# A minibinder against a CENP-V/GFA domain-containing protein

The target was a CENP-V/GFA domain-containing protein from Symbiodinium.

Target sequence: MDVEVTCCCGDVALRIRGTPVSACYCHCNACRRYTKQLFSAMALFSPSAVEVRGTATSYATSADLARFHCARCGSHLYEEGGGLRMVPIAMLAQGTEIPEEVWPRAHIFYENRVVDVRDGLPKYKEFDVDFSKSPPEPQAAMPEGSIRAQPRKLQL

Starting binder: GAEAERLVAAAKEILENLKTTSYERKKKVKDELGRAAKRSKDPADKAALKRQYFRLLMVLMYGNEEFQ

The two are predicted to dock like this:
């Protein structure tokens, strides 16, 4: 795909050039708490496929994931960690349709669901989603310039 | 190679035992998978290592209990 999408106020734009490496519905508690939606729908990209223009602010919902929003209007735009950028598929609508290449392939963290979804897609308790033929490269660093909450030590 | 097979097996064990595996062990094995994938010269090993790296990465990003 080759599309440009913006936040509500226009200050931040994403240019997306490439095919997503996967797409899924996520029922995890962190997504629900951050988005305030029953579950999230996201397409997973190599970071090089998603160019960001303008000022975006981040919040780390875990030690390994930052979620980015427009500093002015608050629009959620993308998430990033470890060699992946995730884009909400609702932003990728063209008219009344979501492009087929970003259609979710599975539900992940389905054990945390607050609603049953009977759509015929695979439902994984935690995670088991195949990537495309060209999985992205692993990366250790968080995105440069993001504002991060300091994670507290996880105790089990 | 033997390193790739060992790391892939370790990742699969973690993924089968997520609730009893510490964050530190999940992160350590994920990072080892990433480094091994980068230095691997065998395409099959590299692909297998990358697959397990991203499975663990997704768990770490979305499946952990939250920090305050």
């Amino acid at each position: 795909m080759d599309v440009e999408v913006t936040c509500c106020c226009g200050d931040v734009a994403l240019r997306i050039r490439g095919t997503p490496v996967s797409a899924c519905y996520c029922h995890c508690n962190a997504c629900r708490r951050y988005t305030k939606q029953l579950f999230s729908a996201m397409a997973l990209f190599s970071p090089s496929a998603v160019e960001v223009r303008g000022t975006a602010t981040s919040y780390a919902t875990s030690a390994d994931l930052a979620r980015f929003h427009c500093a002015r209007c608050g629009s959620h735009l993308y998430e990033e960690g470890g060699g992946l950028r995730m884009v909400p598929i609702a932003m990728l609508a063209q008219g009344t349709e979501i492009p087929e290449e970003v259609w979710p392939r599975a539900h992940i963290f389905y054990e945390n669901r607050v609603v049953d979804v009977r759509d015929g897609l695979p439902k994984y308790k935690e995670f088991d989603v195949d990537f495309s033929k060209s999985p992205p490269e692993p990366q250790a660093a968080m995105p440069e310039g993001s504002i991060r909450a300091q994670p507290r030590k996880l105790q089990l | 190679g033997a390193e790739a097979e060992r790391l892939v097996a370790a990742a699969k064990e973690i993924l089968e035992n997520l609730k009893t595996t510490s964050y530190e062990r999940k992160k350590k094995v994920k990072d080892e998978l990433g480094r091994a994938a980068k230095r691997s010269k065998d395409p099959a090993d590299k692909a297998a290592l990358k697959r397990q790296y991203f499975r663990l990465l997704m768990v770490l990003m979305y499946g952990n209990e939250e920090f305050q």

All structures and outcomes here came from prediction, and no binding was measured.

## Helix 3 and its flanks

The first variant, K19I+R51Y+E65Y, reduced predicted binding. Binder Lys19, in a loop, had formed a salt bridge with target Glu111, whereas isoleucine made no lasting contact. On helix 3, Tyr51 hydrogen-bonded to target Asp128 and lay against Asp130, replacing arginine's salt bridges to both. Position 65 stayed free. Losing charge pairs to an acidic surface may explain the drop.

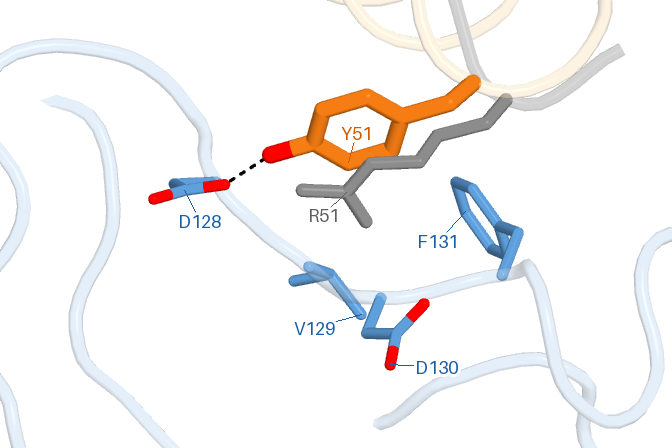
R51Y beside target Asp128 and Asp130, with the old side chain gray, the new one orange and target residues blue. These views use one predicted model apiece and draw its polar contacts as dashes; the text follows the consensus of the predictions, so the two can differ.

V59A+E66Y left predicted binding essentially unchanged. Binder Val59 had only grazed target Phe109 and Phe127, and alanine still brushed Phe109. Tyr66 gave up glutamate's faint contacts with target Arg33 and Thr61, so little was at stake at either position.

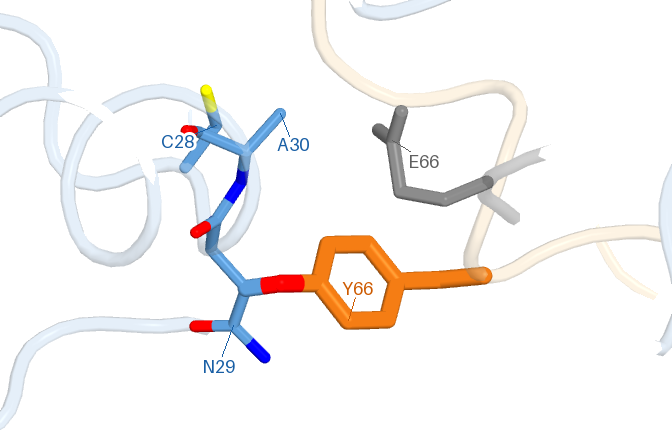
E66Y near target Cys28, Asn29 and Ala30, with the old binder superimposed on the new pose.

With A44K+M58F+E65D, computed binding went up sharply, and this variant became the parent. Binder Met58 had rested on target Leu44 and Phe127. Phenylalanine kept both and also reached Leu84, Ile108 and Phe109, suggesting that a broad, rigid ring filled this hydrophobic pocket better. Binder position 44 remained free, and Asp65 just brushed target Asn29. The pose also shifted, bringing binder Tyr23 against target Ala63 and Asp64, so the gain could not be assigned to the ring alone.

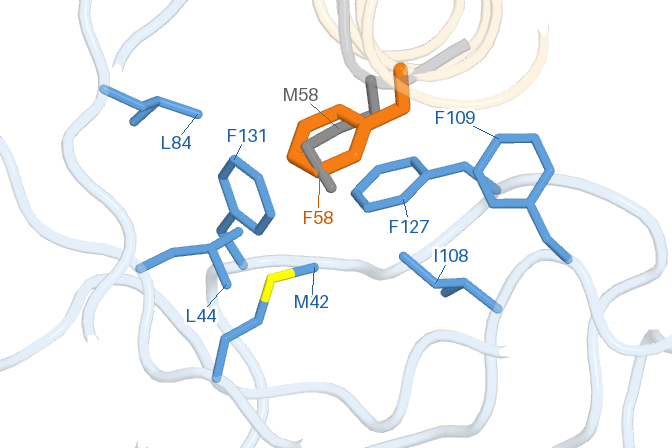
M58F among target Leu44, Leu84, Ile108, Phe109 and Phe127.

## Helix 3 against the target's Phe127 loop

R55Y lowered computed binding. Binder Arg55 had lain against target Asp128, while tyrosine hydrogen-bonded to Glu126 and packed on it and Phe127. Nearby, binder Phe58 lost contact with target Phe109. The new contacts apparently did not make up for removing a long, positive side chain from this acidic loop.

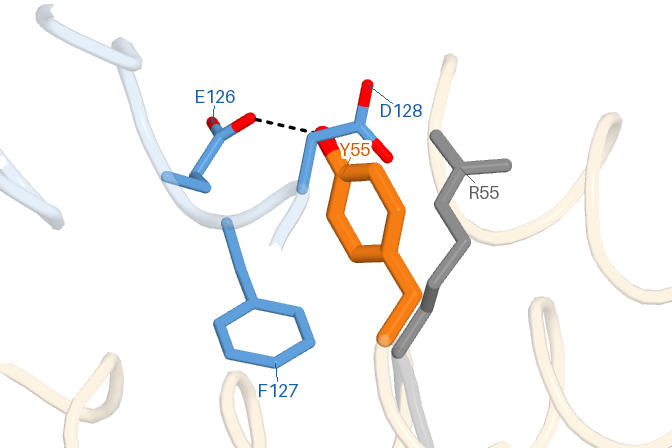
R55Y beside target Glu126, Phe127 and Asp128.

Predicted binding was also reduced by R55N+F67Q+Q68E. The short Asn55 scarcely reached target Phe127 and Asp128. In the binder's tail, position 67 lost its packing on target Thr61, position 68 lost a glancing contact there, and the pose moved. Either the shorter side chain at 55 or the loosened tail could have been responsible.

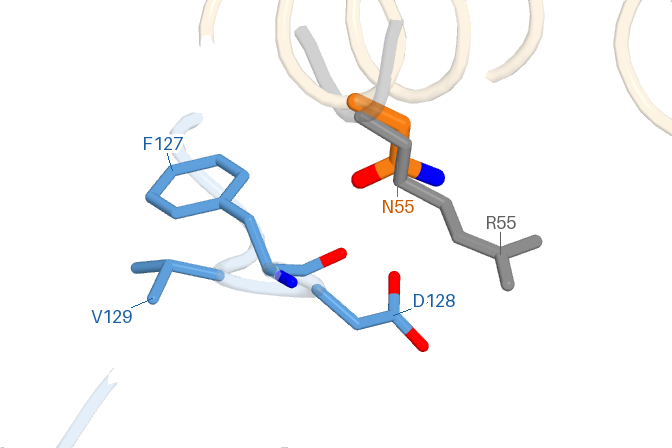
R55N near target Phe127 and Asp128.

F54Y made no real difference to predicted binding. Both rings packed on target Phe131, so the added hydroxyl seemed to be tolerated without contributing.

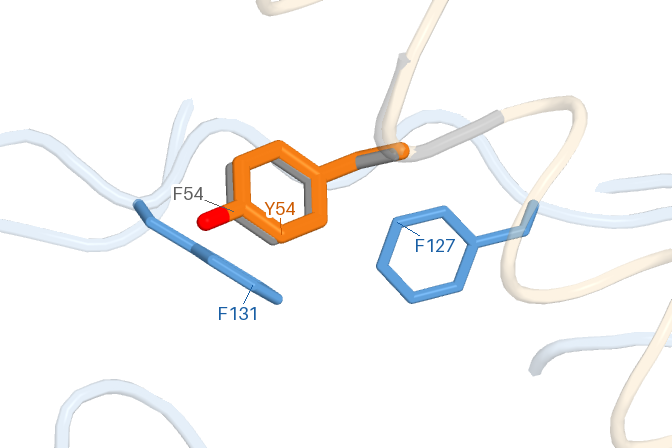
F54Y beside target Phe127 and Phe131.

Computed binding went down with R55K+F58M. Binder Lys55 packed on target Phe127 and formed a salt bridge with Asp128, but in the shifted pose binder Arg51 lost its own bridge to that aspartate. Methionine at 58 again touched only target Leu44 and Phe127, releasing Leu84, Ile108 and Phe109. This supported a role for the ring, although the lysine may have shared in the loss.

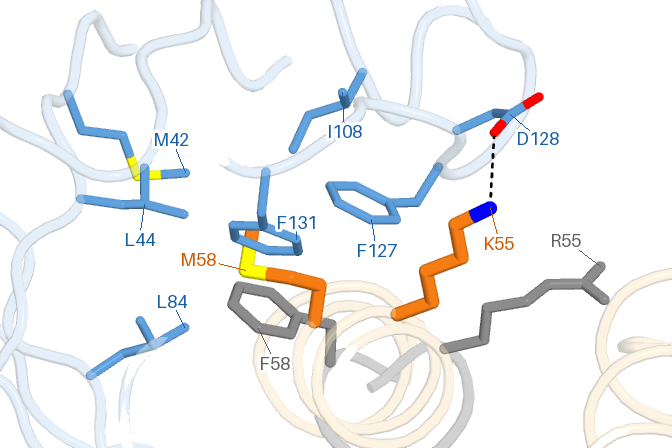
F58M and R55K with target Leu44, Leu84, Ile108, Phe127 and Asp128.

## The cysteine-lined pocket and helix 2

F54M+L57S+Y62I reduced predicted binding. Binder Tyr62 had packed against target Cys26, Cys28, Cys31, Met42, Leu65 and Phe109, while hydrogen-bonding to Glu79. Isoleucine, shorter and without a hydroxyl, kept only Cys28 and Phe109. Ser57 largely withdrew from target Gly82, whereas Met54 added Leu84 and Phe127 to its contact with Phe131. The underfilled tyrosine pocket was the likeliest cause, though the other changes and a shift in pose clouded the picture.

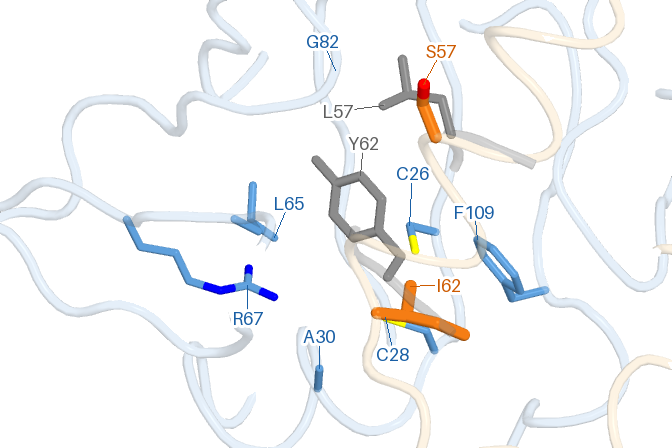
Y62I and L57S with target Cys26, Cys28, Leu65, Gly82 and Phe109.

K26L improved predicted binding and was carried into the parent. Neither side chain at this helix 2 position held a contact with the target. Elsewhere, binder Phe54 gained packing on target Phe127 and binder Glu66 a hydrogen bond to target Asn112. The effect was presumably indirect, perhaps through how the binder's helices settled together.

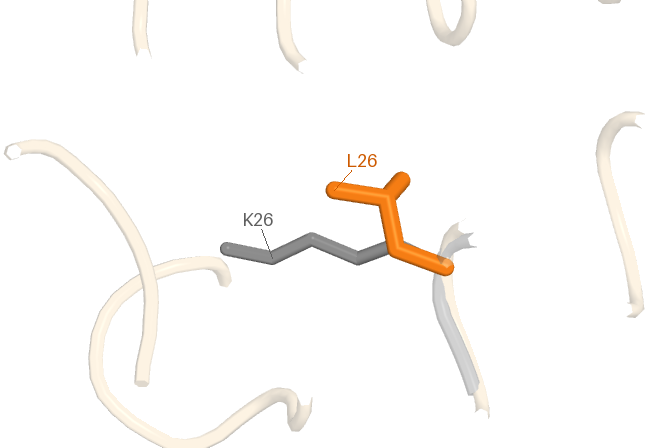
K26L, with no target residue close enough to be drawn.

## The edge around target Ser62 and Asp64

For F58Y+L60H, computed binding fell steeply. Binder Tyr58 stayed in the hydrophobic pocket, exchanging target Leu84 for Phe109. His60 still packed on target Asp64 but lacked the backbone hydrogen bond that leucine had made to Ser62. Binder Tyr62 also lost target Cys26 and Met42. A hydroxyl among nonpolar side chains, or histidine at the edge, may have unseated the helix.

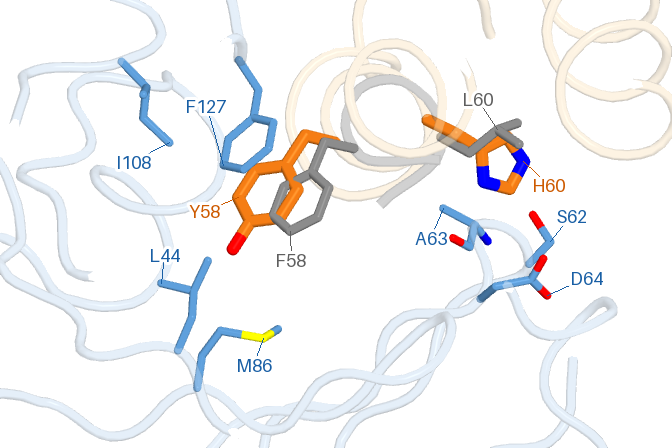
F58Y and L60H with target Leu44, Ser62, Asp64, Ile108 and Phe127.

R51K+L60S gave reduced predicted binding. Binder Lys51 preserved the salt bridge to target Asp128. Ser60 kept both the backbone bond to target Ser62 and the packing on Asp64, and added a hydrogen bond to the latter. These contacts did not explain the decline, but they showed that retaining the backbone bond was not sufficient.

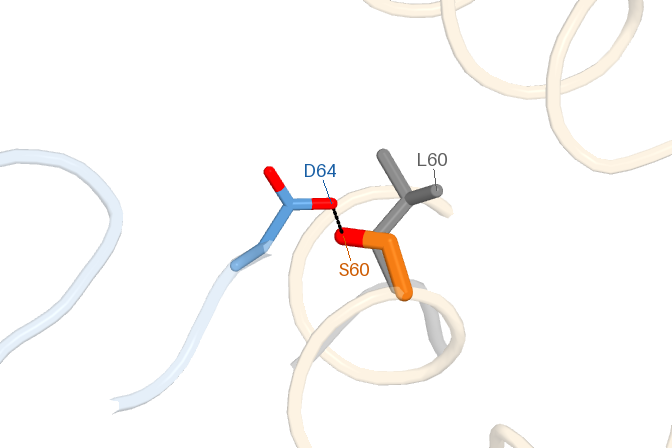
L60S beside target Asp64.

A large drop in predicted binding followed L18S+K27R+L60I. Ser18, in a binder loop, lost leucine's packing on target Glu126. On helix 2, Arg27 turned lysine's faint contact with target Asp64 into a salt bridge. Ile60 remained against Asp64 but lost the backbone bond to Ser62, possibly because a β-branched side chain sat poorly in the helix. No single change could be blamed.

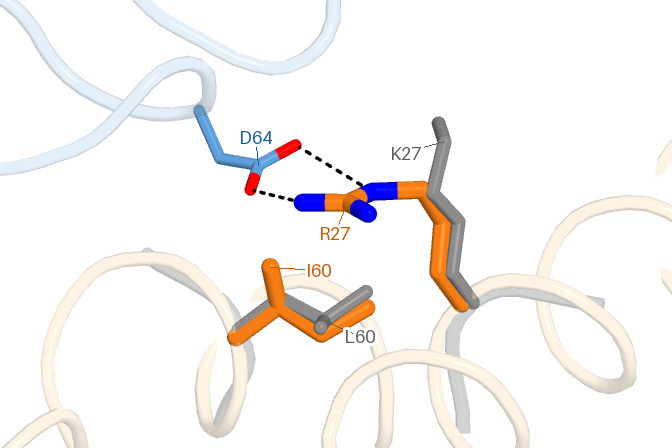
L60I and K27R around target Asp64.

## Helix 3 over target Gly82

Predicted binding held about level with Y53H. In this parent, binder Tyr53 only skimmed target Gly82, so histidine's lack of a steady contact apparently cost little.

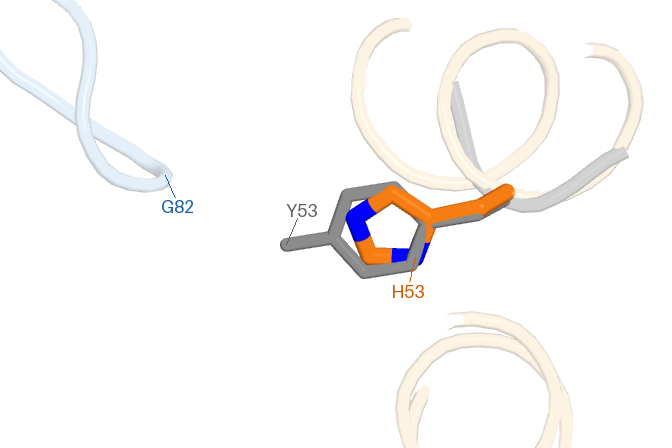
Y53H near target Gly82.

L57D sent computed binding far down. Binder Leu57 had packed on target Gly82, which aspartate hardly reached. Binder Leu18, Tyr23 and Asn64 also lost their packing on the target. Glycine leaves the backbone open to a nonpolar cover, and a short carboxylate probably covered it poorly while being costly to shield from water. The earlier serine had similarly fallen short.

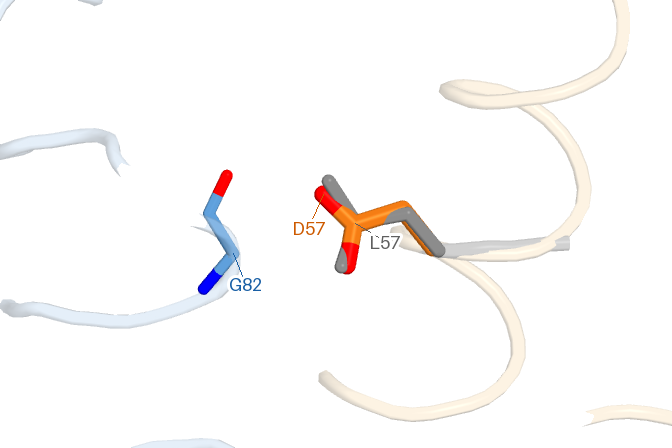
L57D beside target Gly82.

## The periphery of the interface

Computed binding went up with K38E+E66A, which became the parent. Position 38, on helix 2, was out of contact before and after, and Ala66 gave up glutamate's hydrogen bond to target Asn112. That bond was evidently dispensable. The contacts offered no reason for the gain, though alanine's preference for helices might have helped.

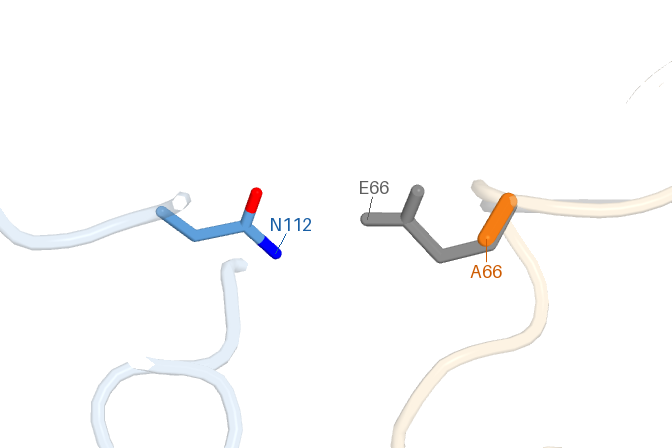
E66A near target Asn112.

A2P+K27R greatly reduced predicted binding. Position 2, in helix 1, made no target contact with either side chain. Binder Arg27 again formed a salt bridge with target Asp64, while binder Tyr23 lost its packing on target Ala63. Both variants carrying Arg27 fared badly, hinting that it disturbed this edge, but a contribution from the proline could not be excluded.

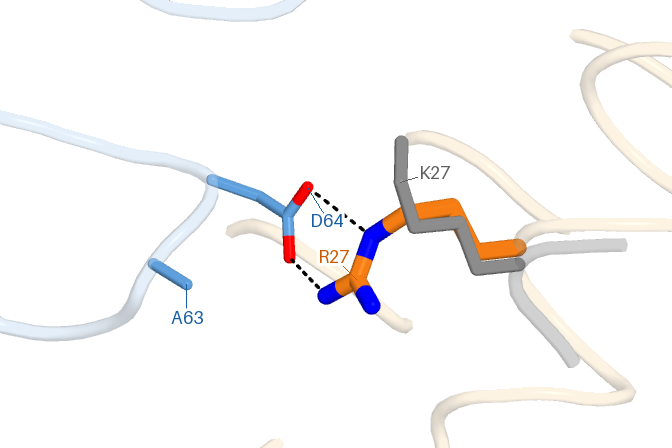
K27R beside target Ala63 and Asp64.

## What the target wants from a binder

The best design combined K26L+K38E+A44K+M58F+E65D+E66A. Its predicted binding was much improved over the start, and its interface was modelled with confidence.

Final binder: GAEAERLVAAAKEILENLKTTSYERLKKVKDELGRAAERSKDPKDKAALKRQYFRLLFVLMYGNDAFQ

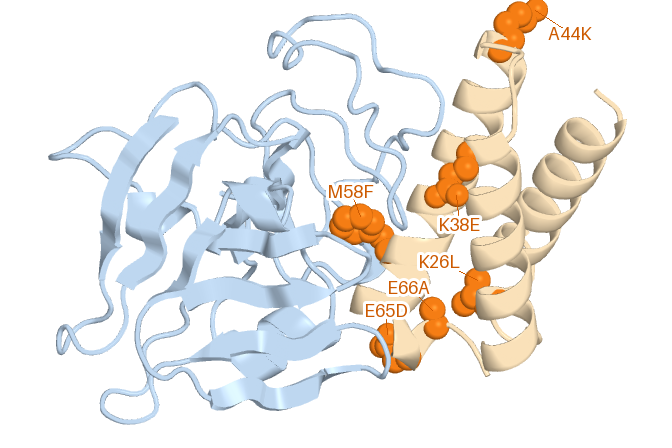
The final complex, with the target pale blue, the binder pale orange and side chains that differ from the start as orange spheres.

The predictions favored an interface carried by aromatic side chains on binder helix 3. Position 58 suited phenylalanine, against target Leu44, Leu84, Phe109 and Phe127. Tyr62, never changed alone, filled the cysteine-lined pocket and bonded to target Glu79. Position 54 accepted either phenylalanine or tyrosine against target Phe131.

Around these rings, the models favored nonpolar Leu57 over target Gly82, and arginines at 51 and 55 facing target Asp128. Binder Leu60 and Met61 held target Ser62 through backbone hydrogen bonds, with binder Tyr23 alongside at target Ala63 and Asp64. Positions 53, 59 and 66 appeared more forgiving.

The predictions argued most directly against aspartate at 57 and tyrosine at 55. Arginine at 27, replacements for Leu60, methionine or tyrosine at 58 and isoleucine at 62 were also disfavored, though only in combination with other changes. An added salt bridge or hydrogen bond was no guarantee of better predicted binding.